# Mutating a nanobody against a response regulator receiver protein

The target was a response regulator receiver protein from Alphaproteobacteria.

Target sequence: MNAPRVLIVEDEAVIAMALEMFLEELGAQVVATAGNVQEALQKATSEDFDIAFLDINLNGQKAHVLPGVLERRHKPFAFVTGYGEQGVLEAHADAPVVAKPFSRDAISTALEKLKSRLPGGPIG

Starting nanobody, numbered sequentially: QVQLVESGGGLAQAGGSLRLSCAASGRITANYIMAWFRQPPGKEREFVAAGFWSRDTTYYADSVKGRFTISRDNAKNTVYLQMNSLKPEDTAVYYCAAAELGSPALYRFITYWGQGTQVTVSS

Computed backbone of the complex, before any changes:
Amino acid sequence: MNAPRVLIVEDEAVIAMALEMFLEELGAQVVATAGNVQEALQKATSEDFDIAFLDINLNGQKAHVLPGVLERRHKPFAFVTGYGEQGVLEAHADAPVVAKPFSRDAISTALEKLKSRLPGGPIG
Amino acid sequence: QVQLVESGGGLAQAGGSLRLSCAASGRITANYIMAWFRQPPGKEREFVAAGFWSRDTTYYADSVKGRFTISRDNAKNTVYLQMNSLKPEDTAVYYCAAAELGSPALYRFITYWGQGTQVTVSS
């Protein structure tokens, strides 16, 4: 089973590091991170990855276009959200949602759902 | 349980250097991220630098990139912040912080805070 390659979109460095640590412990490979909307759009459009974990509220800016970009590229993704962030979640109800604060188990559950959506799916 | 004690703060001139130390008492494991934050006078506490306890990955605020370096000595249970090319705007109380990833997660993932050490940079 190949390690899924992950894009992380998160503006708070310690949170991005926590995501990276959990994902790598779970057998994924974090290949890119983005901490602002411009960087996130660039990487979501052009980077070579399999799945993404997104906080769409980046430094107070809402990156509502990111889910659409990922869908057009057929890249499964999960939201990682703080308190009070609901609007974009309704438009993309199929995406797993990880509430902040999050645990390793919450990340594991989301990761397994995303892996099942990759072309070819998991091989048992 | 972890206690964090900062030291090495003080007065510096612009362009100078200081090295902050953060001694941890208690067990720091591979599941920790160690970080430095600072609170300038009259401003909110802000992120400065972070690093994994068990890996060489580090992160820096844009305002300190190329001037500050976070490092660690696992045998001494200590984290450092080397601050070079100091500017008056680096004046702040500097806090050591630890995020324990196996504990109940907090919004900012910080589990322990030190008491802070004052850094003052004169022009």
């Amino acid at each position: 089973m190949n390690a899924p390659r992950v894009l992380i979109v998160e503006d708070e460095a310690v949170i991005a590091m926590a995501l990276e640590m959990f994902l790598e412990e779970l057998g994924a490979q974090v290949v890119a991170t983005a901490g602002n909307v411009q960087e996130a759009l660039q990487k979501a459009t052009s980077e070579d990855f399999d799945i993404a974990f997104l906080d769409i509220n980046l430094n107070g800016q809402k990156a509502h276009v990111l889910p659409g970009v990922l869908e057009r590229r057929h890249k499964p993704f999960a939201f990682v959200t703080g308190y009070g962030e609901q609007g974009v979640l309704e438009a993309h109800a199929d995406a797993p949602v990880v509430a902040k604060p999050f645990s390793r188990d919450a990340i594991s559950t989301a990761l397994e759902k995303l892996k099942s959506r990759l072309p070819g799916g998991p091989i048992g | 349980q972890v206690q964090l004690v900062e030291s090495g703060g003080g007065l510096a001139q612009a362009g100078g250097s200081l090295r902050l130390s953060c001694a941890a008492s208690g067990r720091i494991t591979a599941n920790y991220i160690m970080a430095w934050f600072r609170q300038p006078p009259g401003k909110e506490r802000e992120f400065v630098a972070a690093g994994f306890w068990s890996r060489d990955t580090t992160y820096y605020a844009d305002s300190v990139k190329g001037r500050f370096t976070i490092s660690r000595d696992n045998a001494k249970n200590t984290v450092y912040l080397q601050m070079n090319s100091l500017k008056p705007e680096d004046t702040a109380v500097y806090y050591c912080a630890a995020a324990e990833l196996g504990s109940p997660a907090l919004y900012r993932f910080i589990t322990y805070w030190g008491q802070g050490t004052q850094v003052t940079v004169s022009s």

All structures and outcomes described here were predicted by a structural model, and none was verified by experiment.

## Round 1: I33->P and L101->H

Combining I33->P in CDR1 with L101->H in CDR3 caused a large predicted loss of binding relative to the starting template. Binder I33 had rested on the target's helical residues V14, M17 and A18, and L101 on A18, M21 and F22. The variant could not be placed reliably. Proline and the more polar histidine may both have suited this hydrophobic surface poorly, but their effects could not be separated.

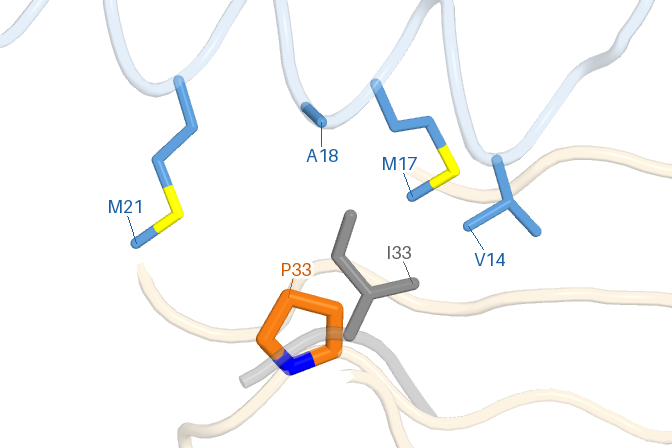
I33->P overlaid on the template's pose, with the old side chain gray, the new one orange, and target V14, M17, A18 and M21 blue. In every panel, a dashed line is a polar contact in that particular model; a bond that most other predictions lack is treated as absent in the text.

## Round 2: F109->E

Predicted binding was essentially unchanged by F109->E in CDR3, and the template was kept. The phenyl ring had lain against target I15, A18 and F102, whereas the charged glutamate found no lasting partner. Binder I33 also lost target A18, and L101 lost target F22. The contacts did not explain why this cost so little.

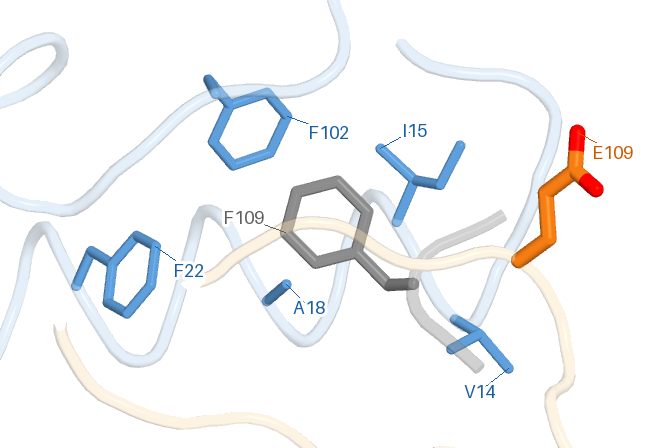
F109->E beside target V14, I15, A18, F22 and F102.

## Round 3: A35->I

A35->I in CDR1 brought neither a predicted gain nor a loss, and was not adopted. Alanine had only grazed target V14, while the larger isoleucine packed against it. The pose shifted: binder T57 gained packing and a hydrogen bond with target E20, and Y59 reached target A16. Meanwhile, I33 and L101 parted from target A18 and F22, respectively, so the changes may have cancelled out.

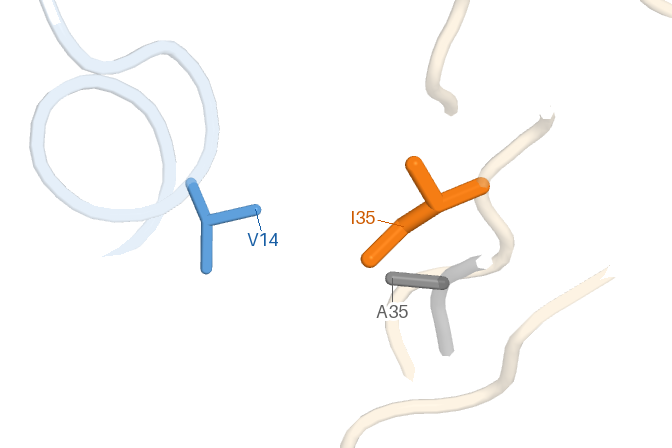
A35->I next to target V14.

## Round 4: R55->Y

With R55->Y in CDR2, predicted binding was greatly reduced. Arginine had formed a salt bridge with target E24, and no dependable pose emerged for the variant. A neutral tyrosine could not supply that charge pairing, which was a plausible cause of the loss.

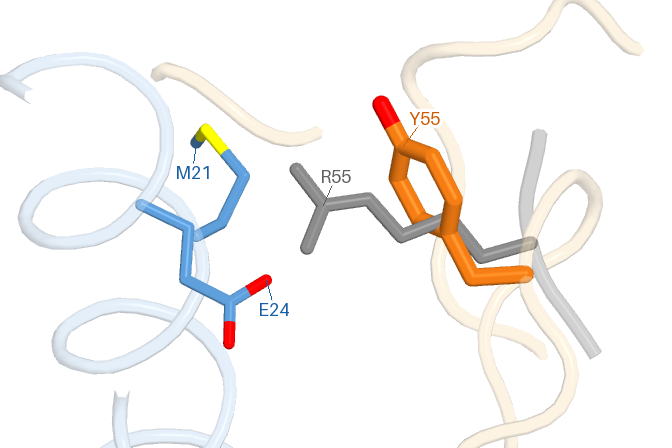
R55->Y with target M21 and E24.

## Round 5: Y59->W

The CDR2 mutation Y59->W gave a predicted loss. Tyrosine had both leaned on target M17 and hydrogen-bonded to E20. Tryptophan, bulkier and lacking the hydroxyl, may have been unable to do both jobs, although its placement was too uncertain to tell.

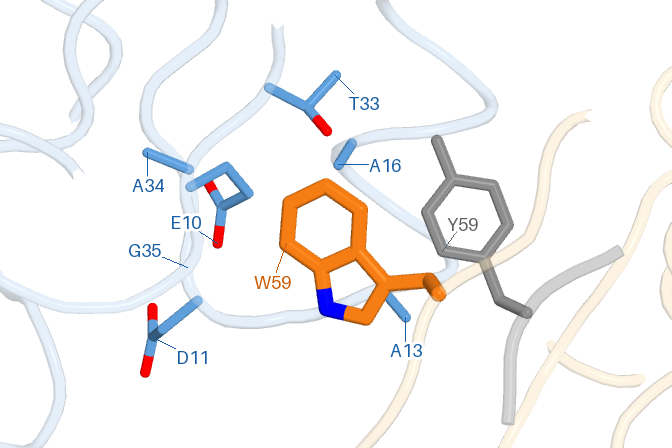
Y59->W with target residues including E10, D11, A13 and A16.

## Round 6: I33->M

A large predicted loss followed I33->M in CDR1. Isoleucine had fitted against target V14, M17 and A18, but the methionine variant had no trustworthy binding geometry. Since both side chains were hydrophobic, the result suggested that a compact, branched shape served better than a long, flexible one.

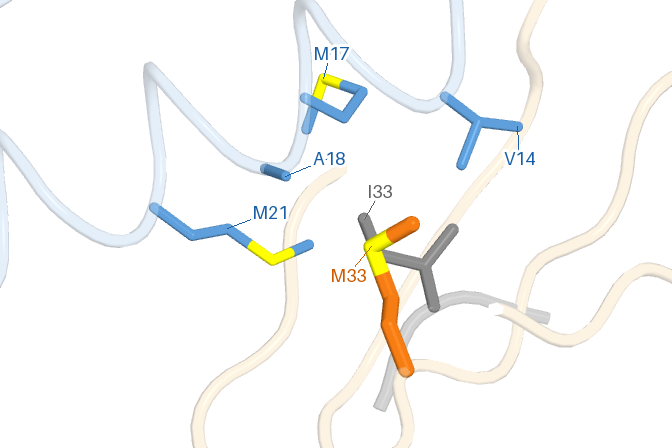
I33->M among target V14, M17, A18 and M21.

## Round 7: A35->V

A35->V in CDR1 left predicted binding about the same, so alanine stayed. Valine turned a glancing contact with target V14 into packing. Elsewhere, binder Y107 gained target P101 and F109 lost target A18. As with isoleucine, filling this space offered no net benefit.

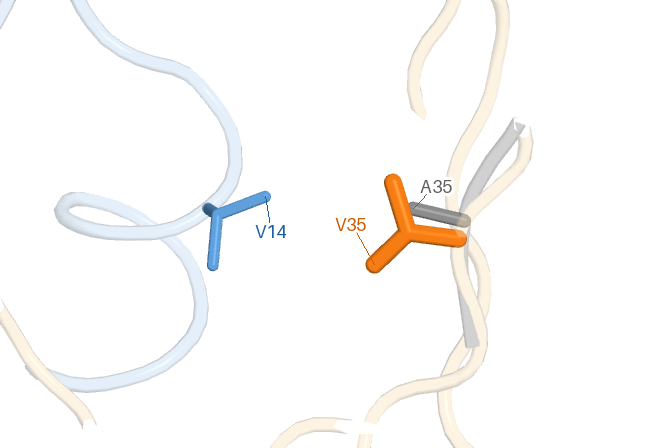
A35->V next to target V14.

## Round 8: I33->L

Predicted binding was reduced by I33->L in CDR1. Whether leucine preserved the packing on target V14, M17 and A18 was unclear, because the pose was unreliable. Merely moving the side chain's branch point was costly, though less so than introducing methionine, which again pointed to a close steric fit.

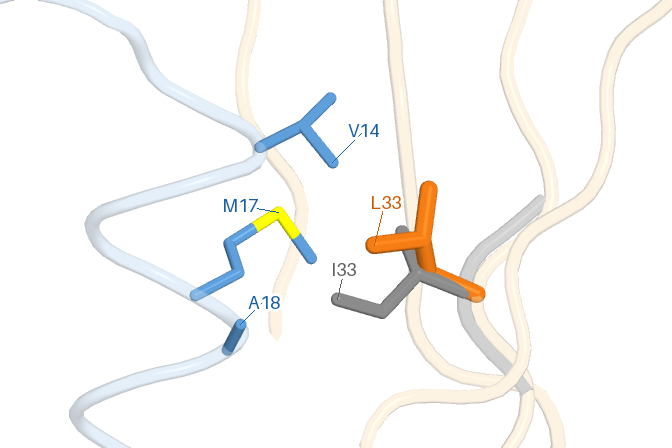
I33->L overlaid on the template's pose, with target V14, M17 and A18.

## Round 9: R55->G and L106->I

Together, R55->G in CDR2 and L106->I in CDR3 produced a predicted loss, leaving the starting design as the template. Glycine removed the side chain that had paired with target E24, whereas binder L106 had only brushed target P101. The missing salt bridge was the likelier cause, but the pose was uncertain and neither mutation was tested alone.

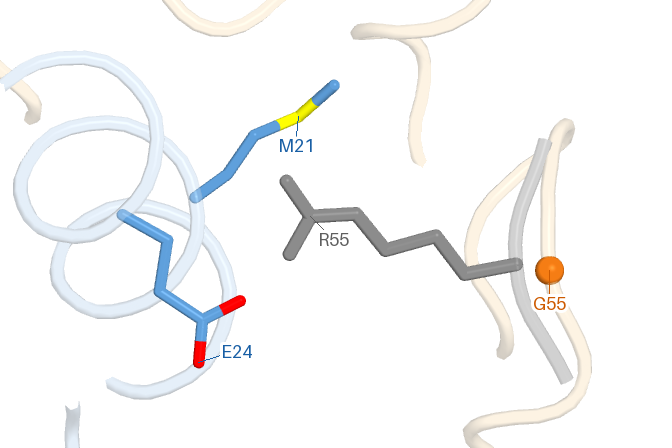
R55->G overlaid on the template's pose, with target M21 and E24.

## Round 10: L106->P

L106->P in CDR3 gave a predicted gain, and the variant became the template. Leucine had made marginal contact with target P101, and proline made no consistent contact at all, so the contacts did not account for the gain. Proline's restricted backbone may have steadied the loop in a useful shape.

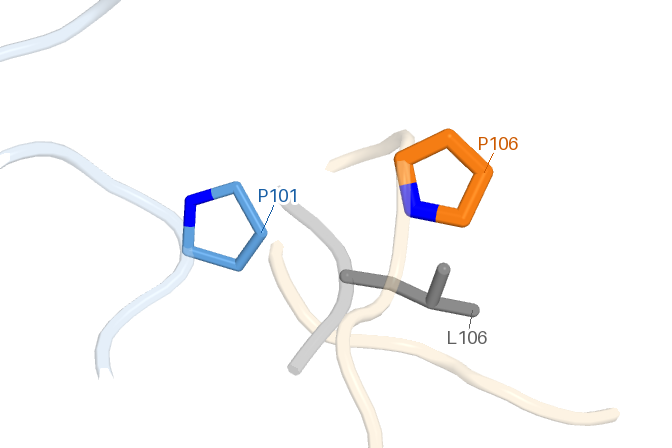
L106->P near target P101.

## Round 11: R55->Y

On the template carrying P106, R55->Y sharply reduced predicted binding. As in round 4, the salt bridge to target E24 was given up and the complex could not be modelled with confidence. The CDR3 proline apparently did not make up for the missing charge in CDR2.

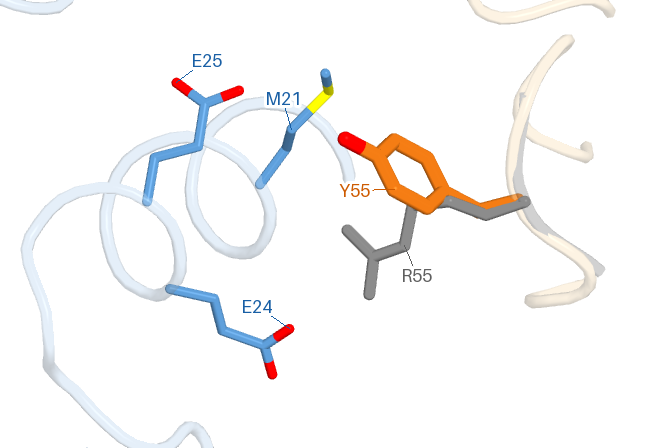
R55->Y overlaid on the template's pose, with target M21, E24 and E25.

## Round 12: A50->Y and R55->H

The CDR2 pair A50->Y and R55->H led to a large predicted loss. The small alanine had sat against target M17, where tyrosine may have lacked room. Histidine, shorter than arginine and mostly neutral, was probably a poor partner for target E24. No reliable pose was found, and either mutation could have been responsible.

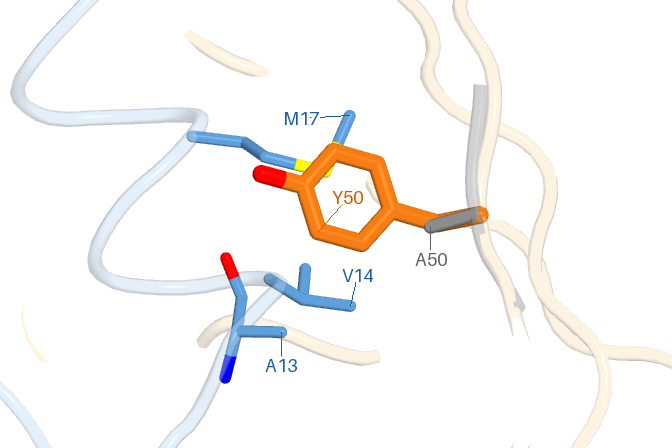
A50->Y overlaid on the template's pose, with target A13, V14 and M17.

## Round 13: F52->Y and T57->R

Predicted binding was greatly improved by F52->Y and T57->R in CDR2, and both joined P106 in the template. Y52 kept phenylalanine's packing on target M17 and M21, and added hydrogen bonds to E20 and the backbone of M17. Binder T57 had lacked a steady partner, whereas the longer R57 lay against target E20 and formed a salt bridge with it.

The pair thus added polar interactions while preserving hydrophobic ones. That probably explained the gain, although each mutation's share remained unknown.

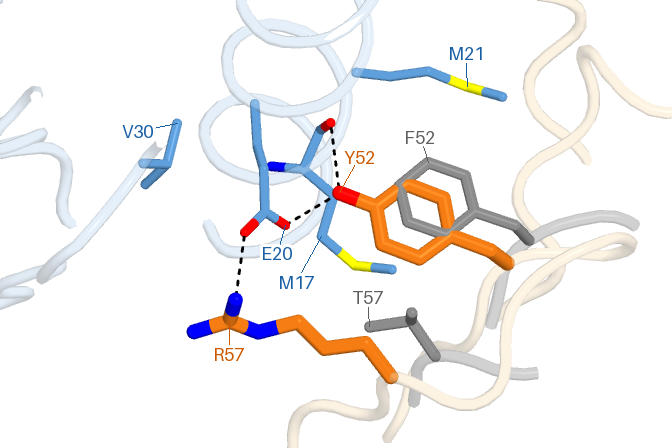
F52->Y and T57->R with target M17, E20, M21 and V30.

## Round 14: Y32->F and P104->I

Y32->F in CDR1, made with P104->I in CDR3, resulted in a predicted loss. Neither original residue had consistently touched the target. Afterwards, F32 just grazed target M21 and I104 still had no partner. Binder Y52 gained packing on target E20, while I33 lost target V14. These small differences gave no clear explanation, though altered loop shape was a possibility.

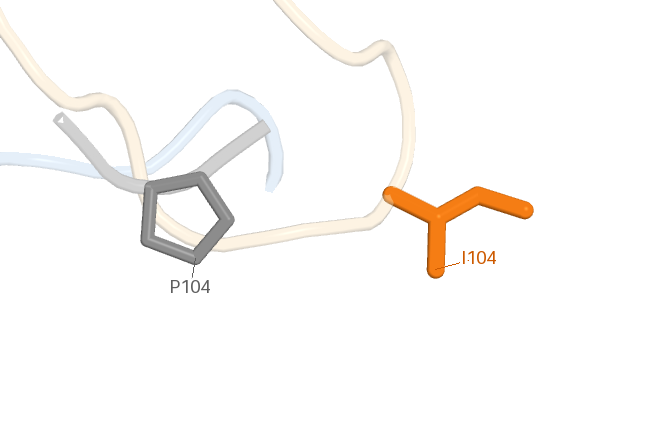
P104->I with the template overlaid on the new pose and no target residue close enough to draw.

## Round 15: A35->D and Y59->F

A35->D in CDR1 and Y59->F in CDR2 brought a large predicted loss, and the template stood. F59 still rested on target M17 but had no hydroxyl to bond with E20. D35, like alanine, scarcely touched target V14, yet placed a charge beside it. Binder I33 lost target V14 and A18, and I110 also lost V14. The charge, the missing hydrogen bond or both may have been to blame.

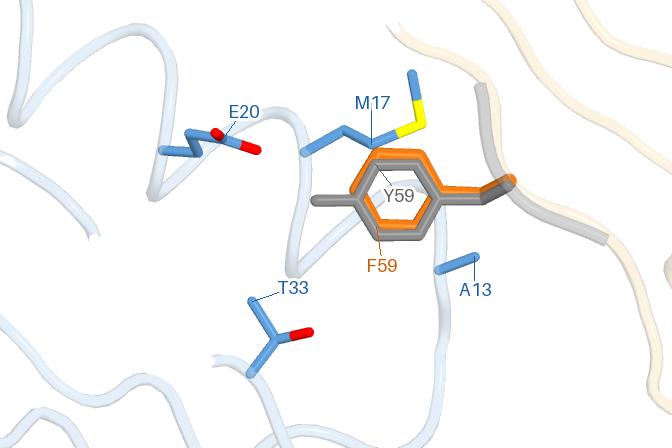
Y59->F with target A13, M17, E20 and T33.

## The design with F52->Y, T57->R and L106->P

The best design was the template from round 13. It showed a large predicted gain over the start, and its interface was modelled with moderate confidence.

Final sequence: QVQLVESGGGLAQAGGSLRLSCAASGRITANYIMAWFRQPPGKEREFVAAGYWSRDRTYYADSVKGRFTISRDNAKNTVYLQMNSLKPEDTAVYYCAAAELGSPAPYRFITYWGQGTQVTVSS

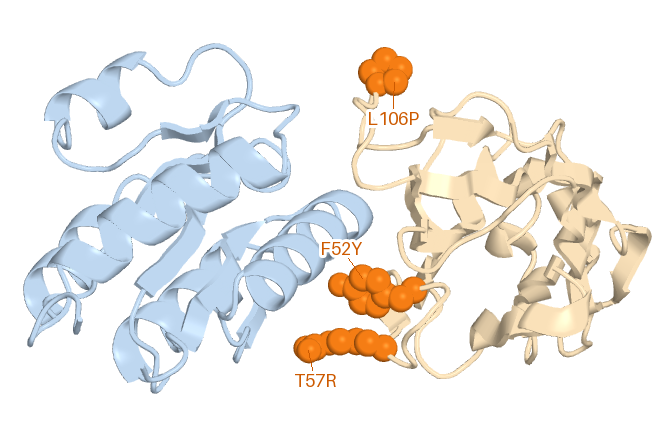
The whole final complex, with the target pale blue, the binder pale orange, and the side chains from F52->Y, T57->R and L106->P as orange spheres.

## What this target wanted from a binder

The predictions favored close hydrophobic packing along the target helix spanning A13 to F22. Binder I33 covered target V14, M17 and A18, and was preferred to both leucine and methionine. Around it, binder F37, F47 and I110 met target V14, the small A50 met M17, and L101 covered A18, M21 and F22.

The helix's acidic residues were best served by positive charges and hydrogen-bond donors: binder R55 for target E24, and R57, Y52 and Y59 for target E20. Both tyrosines also supplied aromatic packing on target M17. In CDR3, proline was favored at 106 without any steady contact, while position 109 tolerated glutamate.

The predictions argued against replacing binder I33 or R55, or enlarging Y59 to tryptophan, and larger aliphatic residues at 35 added nothing. Less certainly, because these mutations came in pairs, they discouraged a negative charge at 35, bulk at 50, histidine at 101 and removal of the hydroxyl at 59.